Biochemist: The target is an HMG box domain-containing protein from Volvocaceae, possibly just one domain of it: MRTLLHFNPLARRTLYVCAAKREKDAVSVTKKAAVKPAASDAKPELKRPPSAFNLFVKDVFPAVKKENQGLAFAEVSKKVKEKWVSSSSDARAPYEKEAAKLKEVAAAKRAEVKAAEKLKARPPGAYILFVMKNRPAVVAANPNKSVMEVGKLMGQLWKQLAPEEQQKYKDEAKSRLSAWKESHTVPV

The starting nanobody, numbered sequentially along the chain, is: QVQLQESGGGLVQAGGSLRLSCAASGNIRRISYPGWYRQAPGKERELVAGILRDGTTDYADSVKGRFTISRDNAKNTVYLQMNSLKPEDTAVYYCAVLARIGRSSGRLSLYWGQGTQVTVSS

Predicted structure:
């Protein structure tokens, strides 16, 4: 592994924190540990993971800024981008590997958050079950209709179902609601 | 398990008329939204007309006023009356239906016929 992933950690880490603080003062000052709204249901964890270039910028921007103290932020950013574009595949590889790892971790975390939110959510009623099951076929039959037009058509199809067919959706909705209530009752 | 049989296509002079029929058979409980589609050479398939069980219709702008869709719910059959035909109406016409199969939750599926050629000569 190239040592670029492990730059002089003290110098690079210090400069990196300063650059990140300037762009994200609320984030660096309010530190995740101090003001982290941990109960905010992983909203911060849904942010897009950094790209390989973003990781490179974090490592390199402080040094480039120090070497070019008279330049505006935009000009320093341009120089950092030029360094990235001209860099070898060997120089990029550590950043690409780390970005891929972070992307994989973020995807796993998003899946966990979505699964937890789905388990917390009250199950759909009969009409919404009908829409969830049948909307794909209706869209396929009507590729040029807007979302609103498809929604109107779904309502018409629901109203025109035979009563026994509607009842099957109502029974399923009742069953799902009963199961949801049992899994969300306090064990006491 | 669903079969759709189109009929009524053929060759016709501009200004003429044709009537397409589509009979649905097999394991179908109810047809909810039958329709006619067409695909001209080199073009994407487009909806021509659709009809709900209550008779509510939907037409492509290019055929409105010239074409009439109708259905016979007892026979599971849908019709397309095509009047004042133009060369631009030349295409393969497909019947398609949204229908429920089997006995379970009433899920609608989209079924297609094999198509019937309509050719309108100048």
């Amino acid at each position: 592994m190239r040592t670029l992933l492990h730059f002089n950690p003290l110098a690079r880490r210090t400069l990196y924190v300063c650059a990140a603080k300037r762009e994200k003062d609320a984030v660096s000052v309010t530190k995740k540990a101090a003001v982290k709204p941990a109960a905010s249901d992983a909203k911060p964890e849904l942010k897009r993971p950094p790209s390989a270039f973003n990781l490179f910028v974090k490592d390199v921007f402080p040094a480039v800024k120090k070497e070019n103290q008279g330049l505006a932020f935009a000009e320093v950013s341009k120089k950092v981008k030029e360094k990235w574009v001209s860099s070898s595949s060997d120089a990029r590889a550590p950043y690409e590997k780390e970005a891929a790892k972070l992307k994989e971790v973020a995807a796993a975390k998003r899946a966990e958050v979505k699964a937890a939110e789905k388990l917390k959510a009250r199950p759909p009623g009969a009409y919404i079950l009908f829409v969830m099951k049948n909307r794909p076929a209706v869209v396929a039959a009507n590729p040029n209709k807007s979302v609103m037009e498809v929604g109107k058509l779904m309502g018409q199809l629901w109203k025109q179902l035979a009563p026994e067919e509607q009842q099957k959706y109502k029974d399923e909705a009742k069953s799902r609601l009963s199961a949801w209530k049992e899994s969300h009752t306090v064990p006491v | 398990q669903v079969q759709l049989q189109e009929s009524g296509g053929g060759l016709v002079q501009a200004g003429g008329s044709l009537r397409l029929s589509c009979a649905a058979s097999g394991n179908i409980r109810r047809i909810s939204y039958p329709g006619w589609y067409r695909q001209a050479p080199g073009k994407e398939r487009e909806l021509v007309a659709g009809i709900l069980r209550d008779g509510t219709t939907d037409y492509a702008d290019s055929v409105k006023g010239r074409f009439t869709i109708s259905r016979d719910n007892a026979k599971n059959t849908v019709y397309l009356q095509m009047n004042s035909l133009k060369p631009e109406d030349t295409a393969v016409y497909y019947c398609a239906v949204l229908a429920r199969i089997g006995r379970s939750s009433g899920r609608l599926s989209l079924y297609w016929g094999q198509g019937t050629q309509v050719t309108v000569s100048s």

Structural biologist: Every structure and binding outcome here is a computed prediction, and none is a measurement.

Biochemist: The first round changes the binder with D54P in CDR2 and S105L in CDR3. What happens?

Structural biologist: The pair is computed to be unfavorable. D54 lies against target Q160, hydrogen-bonding through backbone and side chain, while S105 only grazes target K133, K168 and Y169. Proline lacks a backbone NH and could disrupt that bonding, but the variant cannot be placed reliably, so the cause stays open.

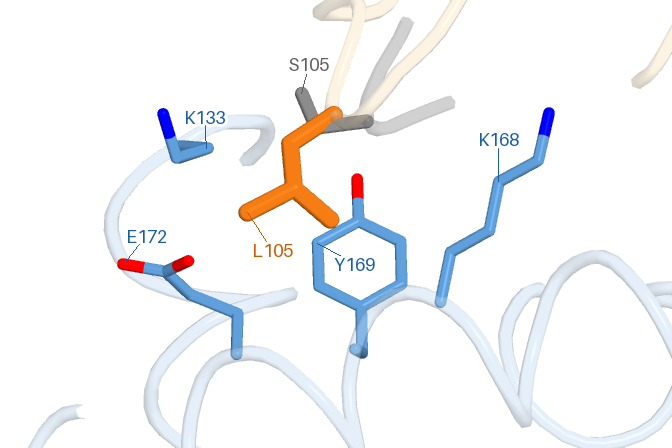
S105L near target K133, K168, Y169 and E172, with the old side chain gray, the new one orange and target residues blue. In every panel, a dashed line is a polar contact in that particular model; the description keeps to bonds found in a majority of the models.

Biochemist: What about D54G alone?

Structural biologist: A predicted loss. Glycine keeps the backbone hydrogen bond to target Q160 but gives up the side-chain bond and packing, and binder R30 leaves target A162. Aspartate may help by contacting Q160 or by shaping the loop. The starting design remains the baseline.

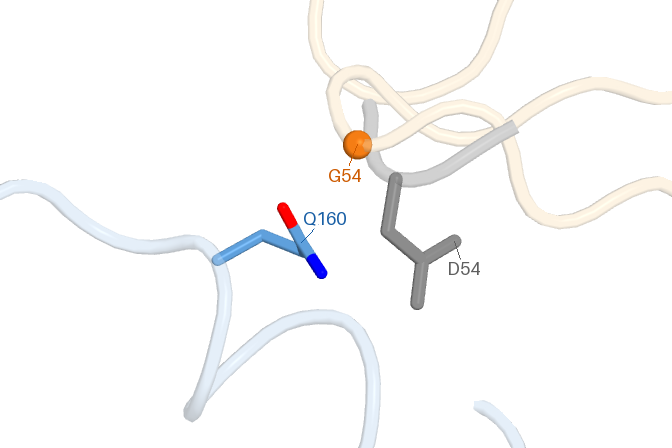
D54G beside target Q160.

Biochemist: And R30T in CDR1 with L52I in CDR2?

Structural biologist: That is computed to be unfavorable. R30 hydrogen-bonds to the backbone of target Q160 and touches A162, while L52 nestles against L153, Q156 and L157 on a target helix. Threonine has less reach and isoleucine branches closer to the backbone. Either might matter, but the variant's position is too uncertain to tell.

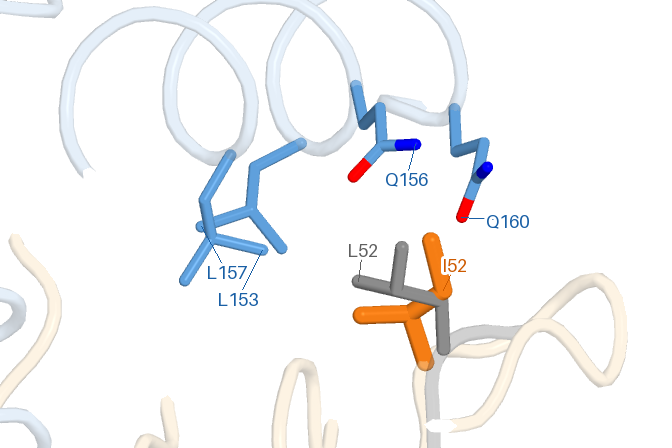
L52I with target L153, Q156, L157 and Q160.

Biochemist: How does L52V fare with L108Y in CDR3?

Structural biologist: The predicted loss is large. Valine shortens the side chain facing the target's L153 and L157. Tyrosine adds bulk where binder L108 rests against target N134 and bonds to it through the backbone. A gap and crowding are both plausible, though no dependable model of the complex emerges.

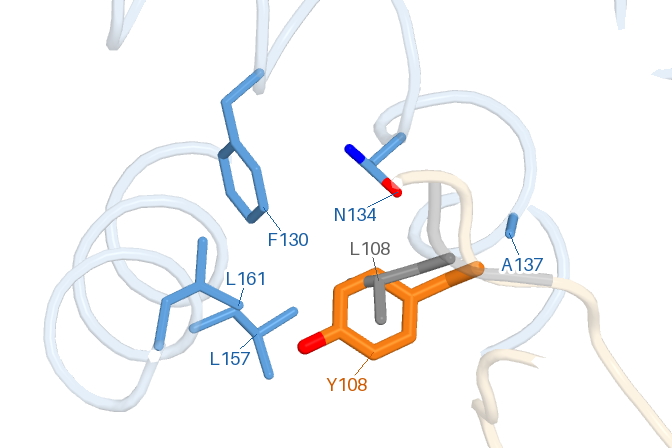
L108Y among target F130, N134, A137, L157 and L161.

Biochemist: What do L98P and S109V do in CDR3?

Structural biologist: They are computed to be strongly unfavorable. L98 covers a hydrophobic patch made of target A137, V138 and A141, whereas S109 just brushes A137. Proline could both uncover the patch and distort the base of the loop. That is only an inference, since the changes come together and the binding arrangement is unresolved.

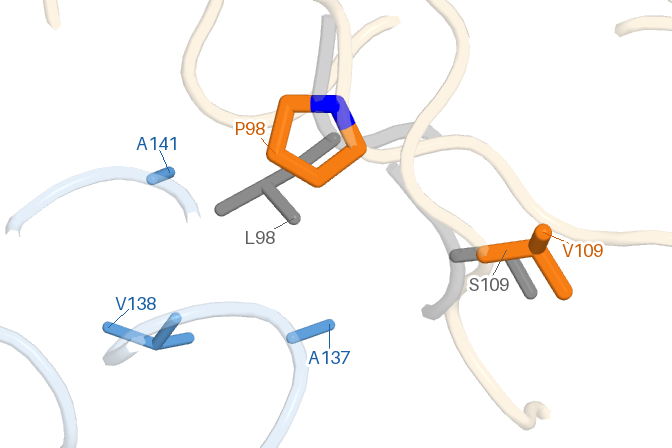
L98P and S109V, laid onto the earlier design's pose, near target A137, V138 and A141.

Biochemist: Next come Y33F in CDR1 and R107V in CDR3.

Structural biologist: These bring a predicted gain and become the baseline. The ring at binder position 33 stays against target L153 without its hydroxyl. R107 only skims target K133, N134 and Y169, while valine settles against K133. A lysine's hydrocarbon stem suits a nonpolar neighbor, and removing a nearby positive charge may help, though neither change is tested alone.

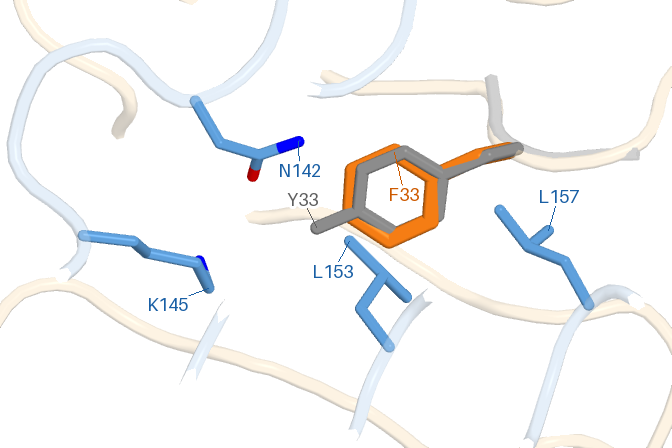
Y33F near target N142, K145, L153 and L157.

Biochemist: What does R29Y in CDR1 do to that baseline?

Structural biologist: It is computed to be favorable, and it is carried forward. R29 forms a salt bridge with target E165 but also sits near the positive K168. Tyrosine lies against E165 instead, and binder R30 loses its bond to the target's Q160 backbone. Ring packing and relief from repulsion apparently outweigh the lost polar contacts.

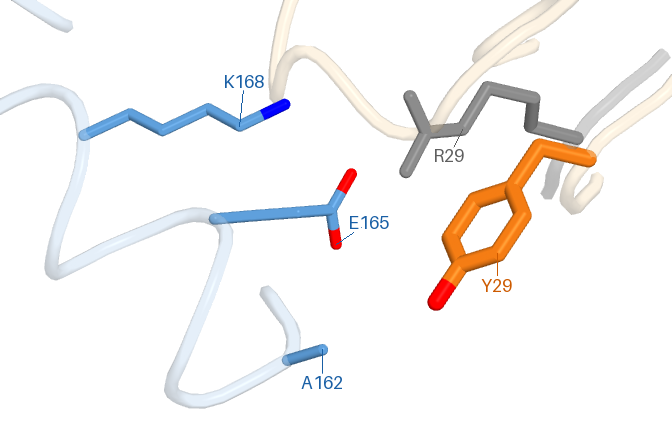
R29Y with target A162, E165 and K168.

Biochemist: Then F33Y, which restores the tyrosine, together with P34A?

Structural biologist: A predicted gain, so both join the baseline. Y33 keeps its contact with target L153 and now hydrogen-bonds to N142, which it does not do in the starting design. Binder L110 slips off target A141. Position 34 has no lasting target contact as either residue, so removing proline may let the tyrosine sit differently, but the two effects are not separated.

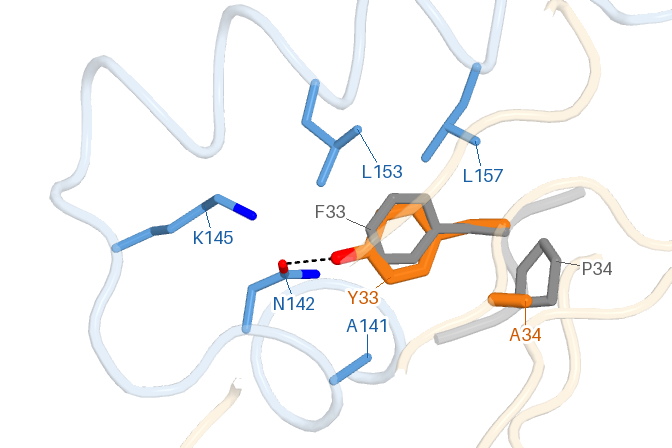
F33Y and P34A, with target A141, N142, K145, L153 and L157.

Biochemist: How about D58S in CDR2 with G106A in CDR3?

Structural biologist: The combination is computed to be unfavorable. Serine gives up D58's salt bridge with target K145. In the baseline, G106 makes backbone hydrogen bonds to target E165 and Y169; alanine touches K168 and Y169 but keeps only the Y169 bond. Binder R53 and D54 regain backbone bonds to target Q160 that the baseline has shed. Meanwhile, binder R100 leaves target L161 and binder L108 leaves target L157, suggesting that CDR3 shifts.

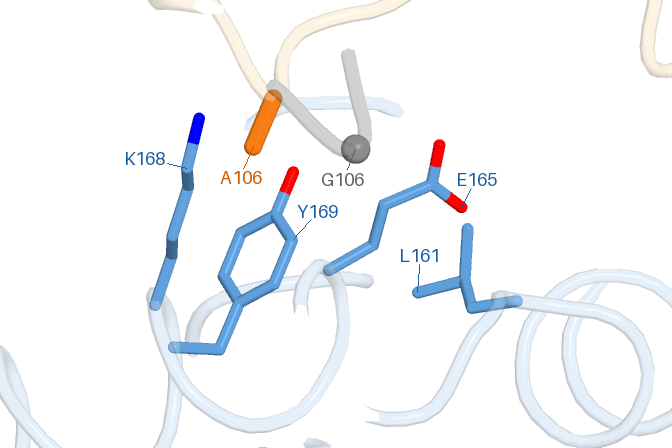
G106A among target L161, E165, K168 and Y169.

Biochemist: And Y33H with L52S?

Structural biologist: Here the predicted loss is large. Binder Y33 and L52 both cover target L153, with Y33 also bonding to N142 and L52 reaching Q156 and L157. Smaller, more polar side chains would probably leave those target leucines poorly covered, although the variant has no trustworthy placement to confirm it.

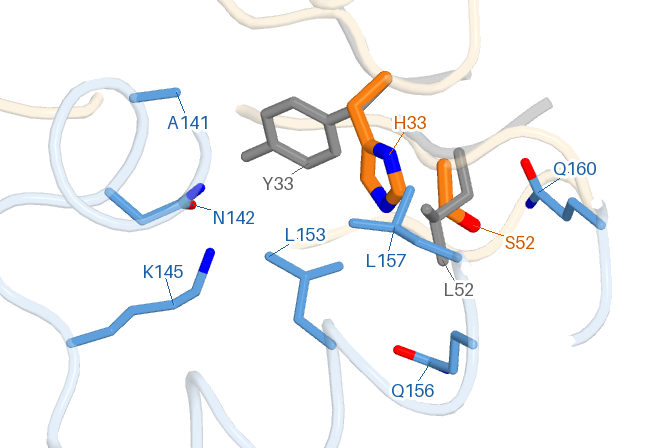
Y33H and L52S, laid onto the earlier design's pose, with target A141, N142, K145, L153, Q156, L157 and Q160.

Biochemist: What of Y33L with S104Y in CDR3?

Structural biologist: That pair is computed to be strongly unfavorable. Leucine cannot make the hydrogen bond to target N142 and hardly reaches L153. Position 104 keeps its backbone bond to target K168, with no clear new contact from the ring. CDR3 also loses contacts with target L157, L161 and E165. Hydrophobicity alone may be insufficient at 33, though S104Y could share the blame.

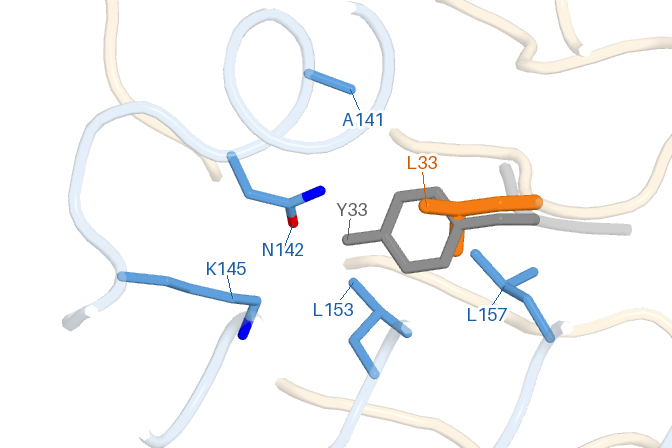
Y33L near target A141, N142, K145, L153 and L157.

Biochemist: Y29F and L98I are both conservative. How do they fare?

Structural biologist: They give a large predicted loss. Phenylalanine makes only faint contact with target E165, and isoleucine keeps target V138 and A141 but misses A137. Binder R30 gains a salt bridge to E165, while CDR3 loses contacts with target K133, L161 and E165. The hydroxyl at 29, leucine's shape at 98, or both may matter.

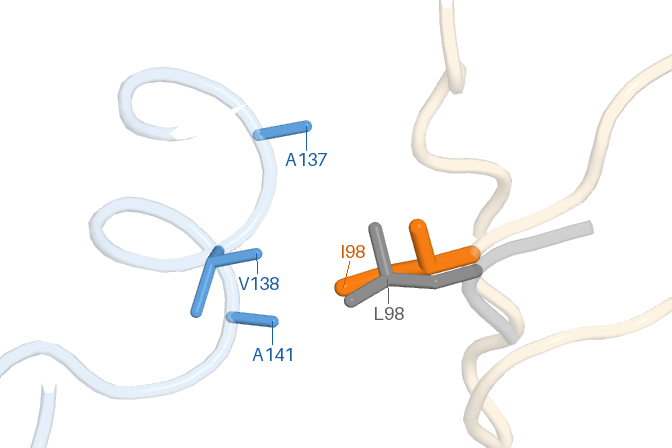
L98I against target A137, V138 and A141.

Biochemist: What happens with S105W and L108T?

Structural biologist: They are computed to be markedly unfavorable. Tryptophan lies against target K168 and Y169, which serine scarcely reaches. Threonine keeps the backbone bond to target N134 and adds a side-chain one, but loses leucine's packing with N134 and L157. Binder R100 also leaves target L161, and G106 loses its E165 bond. The new contacts apparently cannot repay that lost fit.

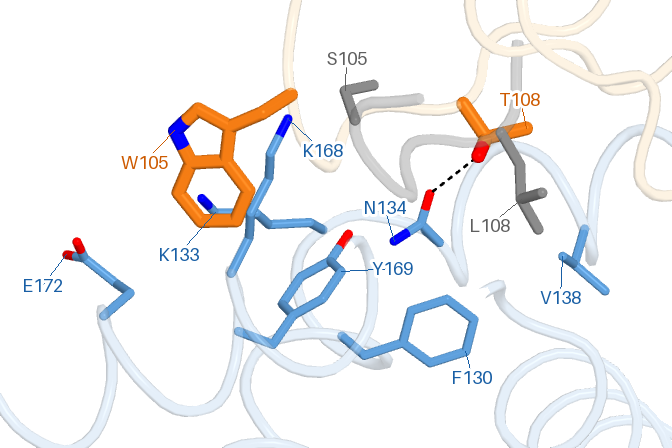
L108T and S105W with target F130, K133, N134, V138, K168, Y169 and E172.

Biochemist: And Y29L by itself?

Structural biologist: A predicted loss. Leucine holds no consistent target contact where tyrosine lies against E165. CDR2 regains its bonds to target Q160, but CDR3 loses contacts with L157, L161 and E165. Leucine is uncharged too, so tyrosine's advantage over arginine probably involves its own contact as well as any relief from repulsion.

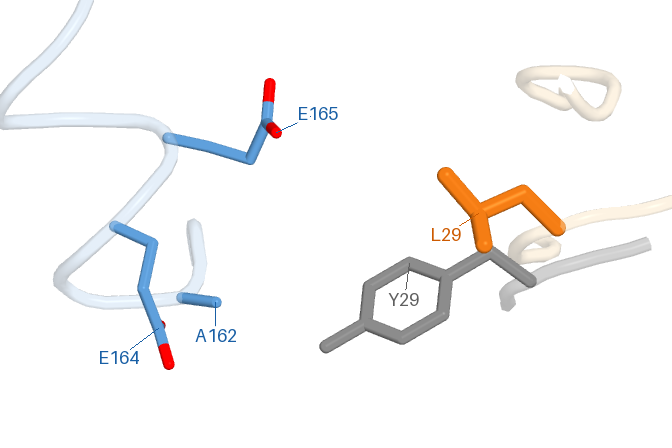
Y29L near target A162, E164 and E165.

Biochemist: What about D54N with G106F?

Structural biologist: This is computed to be unfavorable. D54 has little contact with target Q160 in this baseline, and asparagine makes a backbone bond to it. Phenylalanine spreads over target E165, K168 and Y169 but, like alanine, loses the backbone bond to E165. CDR3's contacts with target L157 and L161 go too. Glycine may let the loop approach more closely, though neither replacement for it is tested alone.

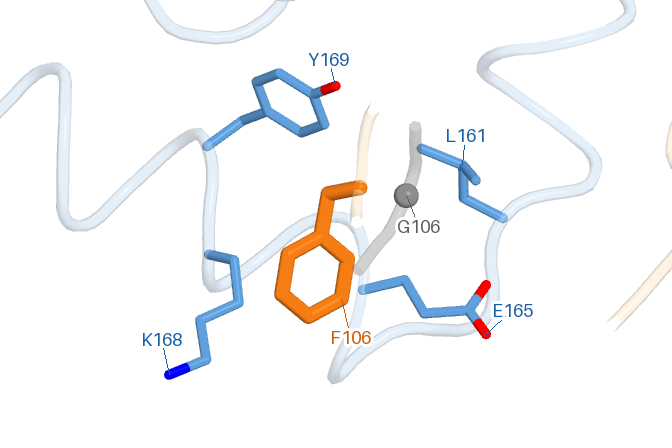
G106F with target L161, E165, K168 and Y169.

Biochemist: How does D54G do alongside V107A?

Structural biologist: The result is a large predicted loss. Position 54 grazes target Q160 either way, and alanine still touches target K133, so the local contacts explain little. Further off, binder L110 regains target A141, while CDR3 loses contacts with L157, L161 and E165. D54G is unfavorable alone on the starting design, so V107A need not be the main cause.

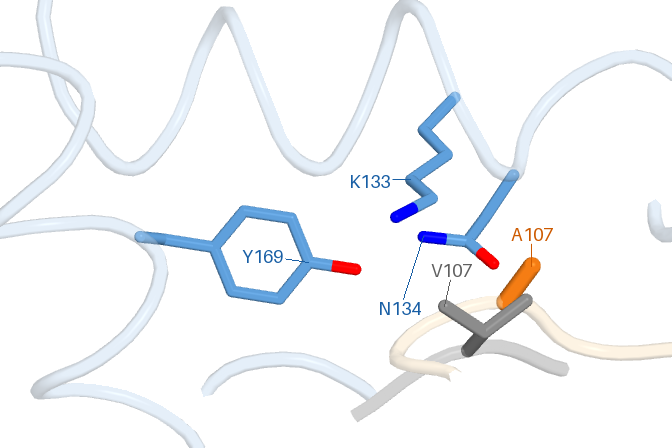
V107A near target K133, N134 and Y169.

Biochemist: And S105D with L108I?

Structural biologist: The pair is computed to be about neutral, so the baseline stays. Aspartate, like serine, only skirts target E165, K168 and Y169. Isoleucine keeps the backbone bond to target N134 and the packing with N134 and L157, and also reaches F130. Binder L110 regains target A141, while G106 loses its E165 bond. Position 108 seems to accept another aliphatic side chain of the same size.

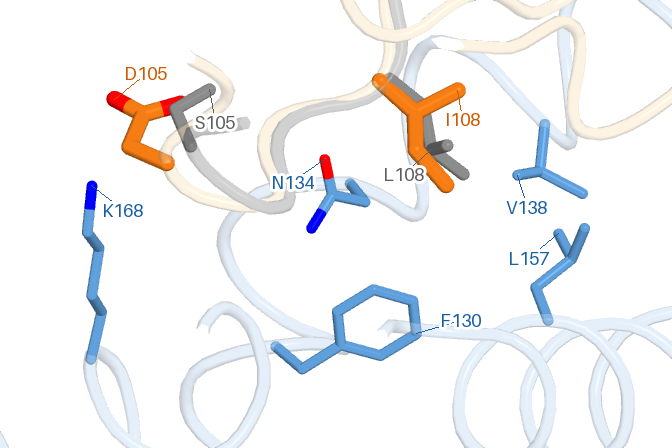
L108I and S105D with target F130, N134, V138, L157 and K168.

Biochemist: What does D54H do alone?

Structural biologist: It is computed to be strongly unfavorable. Histidine rests against target Q160 and bonds to it through the backbone, and binder S32 and R53 gain backbone bonds there too. Binder G106 picks up a bond to target N134, but CDR3 loses its contacts with L157 and L161 and the G106 bond to E165. Closer engagement at Q160 may pull the binder away from a better CDR3 fit.

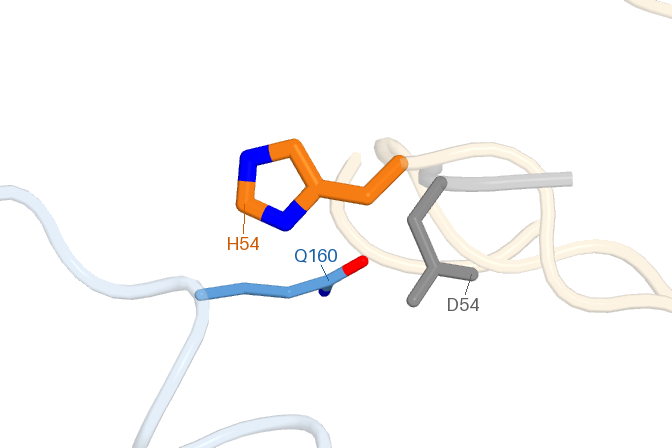
D54H beside target Q160.

Biochemist: Which design comes out best overall?

Structural biologist: The baseline set by F33Y and P34A, which differs from the start by R29Y, P34A and R107V. It shows a large predicted gain over the start, with a confidently modelled interface.

Its sequence is: QVQLQESGGGLVQAGGSLRLSCAASGNIYRISYAGWYRQAPGKERELVAGILRDGTTDYADSVKGRFTISRDNAKNTVYLQMNSLKPEDTAVYYCAVLARIGRSSGVLSLYWGQGTQVTVSS

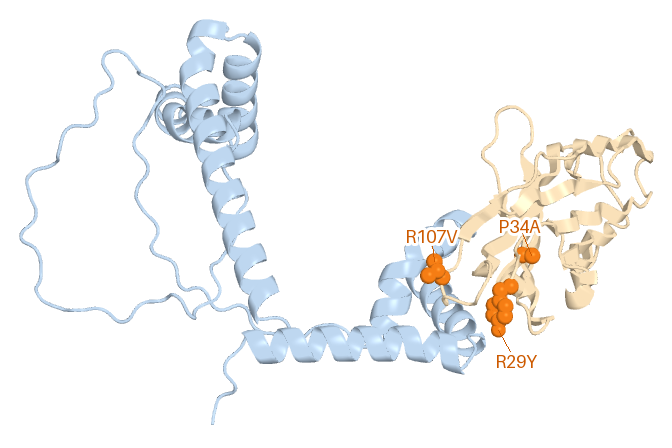
The whole final complex, with the target pale blue, the binder pale orange and side chains that differ from the start as orange spheres.

Biochemist: So what does this target want from a binder?

Structural biologist: The predictions favor well-fitted hydrophobic side chains against its helices. Binder L52 covers target L153, Q156 and L157, and L98 covers A137, V138 and A141, with binder Y37 and L110 alongside at target A141 and A140. Leucine or isoleucine at 108 meets target N134 and L157, and valine at 107 meets K133.

Around these, they favor tyrosine at 29 against target E165 and tyrosine at 33 spanning target L153 and N142, with alanine at 34. The best design also pairs binder D58 with target K145 and binder R100 with target E165, while R100 touches L161. Glycine at 106 and the backbones of 104 and 108 hydrogen-bond CDR3 to the target. Aspartate remains preferred at 54 despite its slight contact.

The predictions disfavor arginine at 29 near target K168, and variants that shrink or reshape L52 and L98, replace Y33 with leucine or histidine, or put a side chain at 106, though most of that evidence comes from paired changes. Extra bonds to Q160 do not bring a predicted gain when CDR3 loses its hold around target L157, L161 and E165.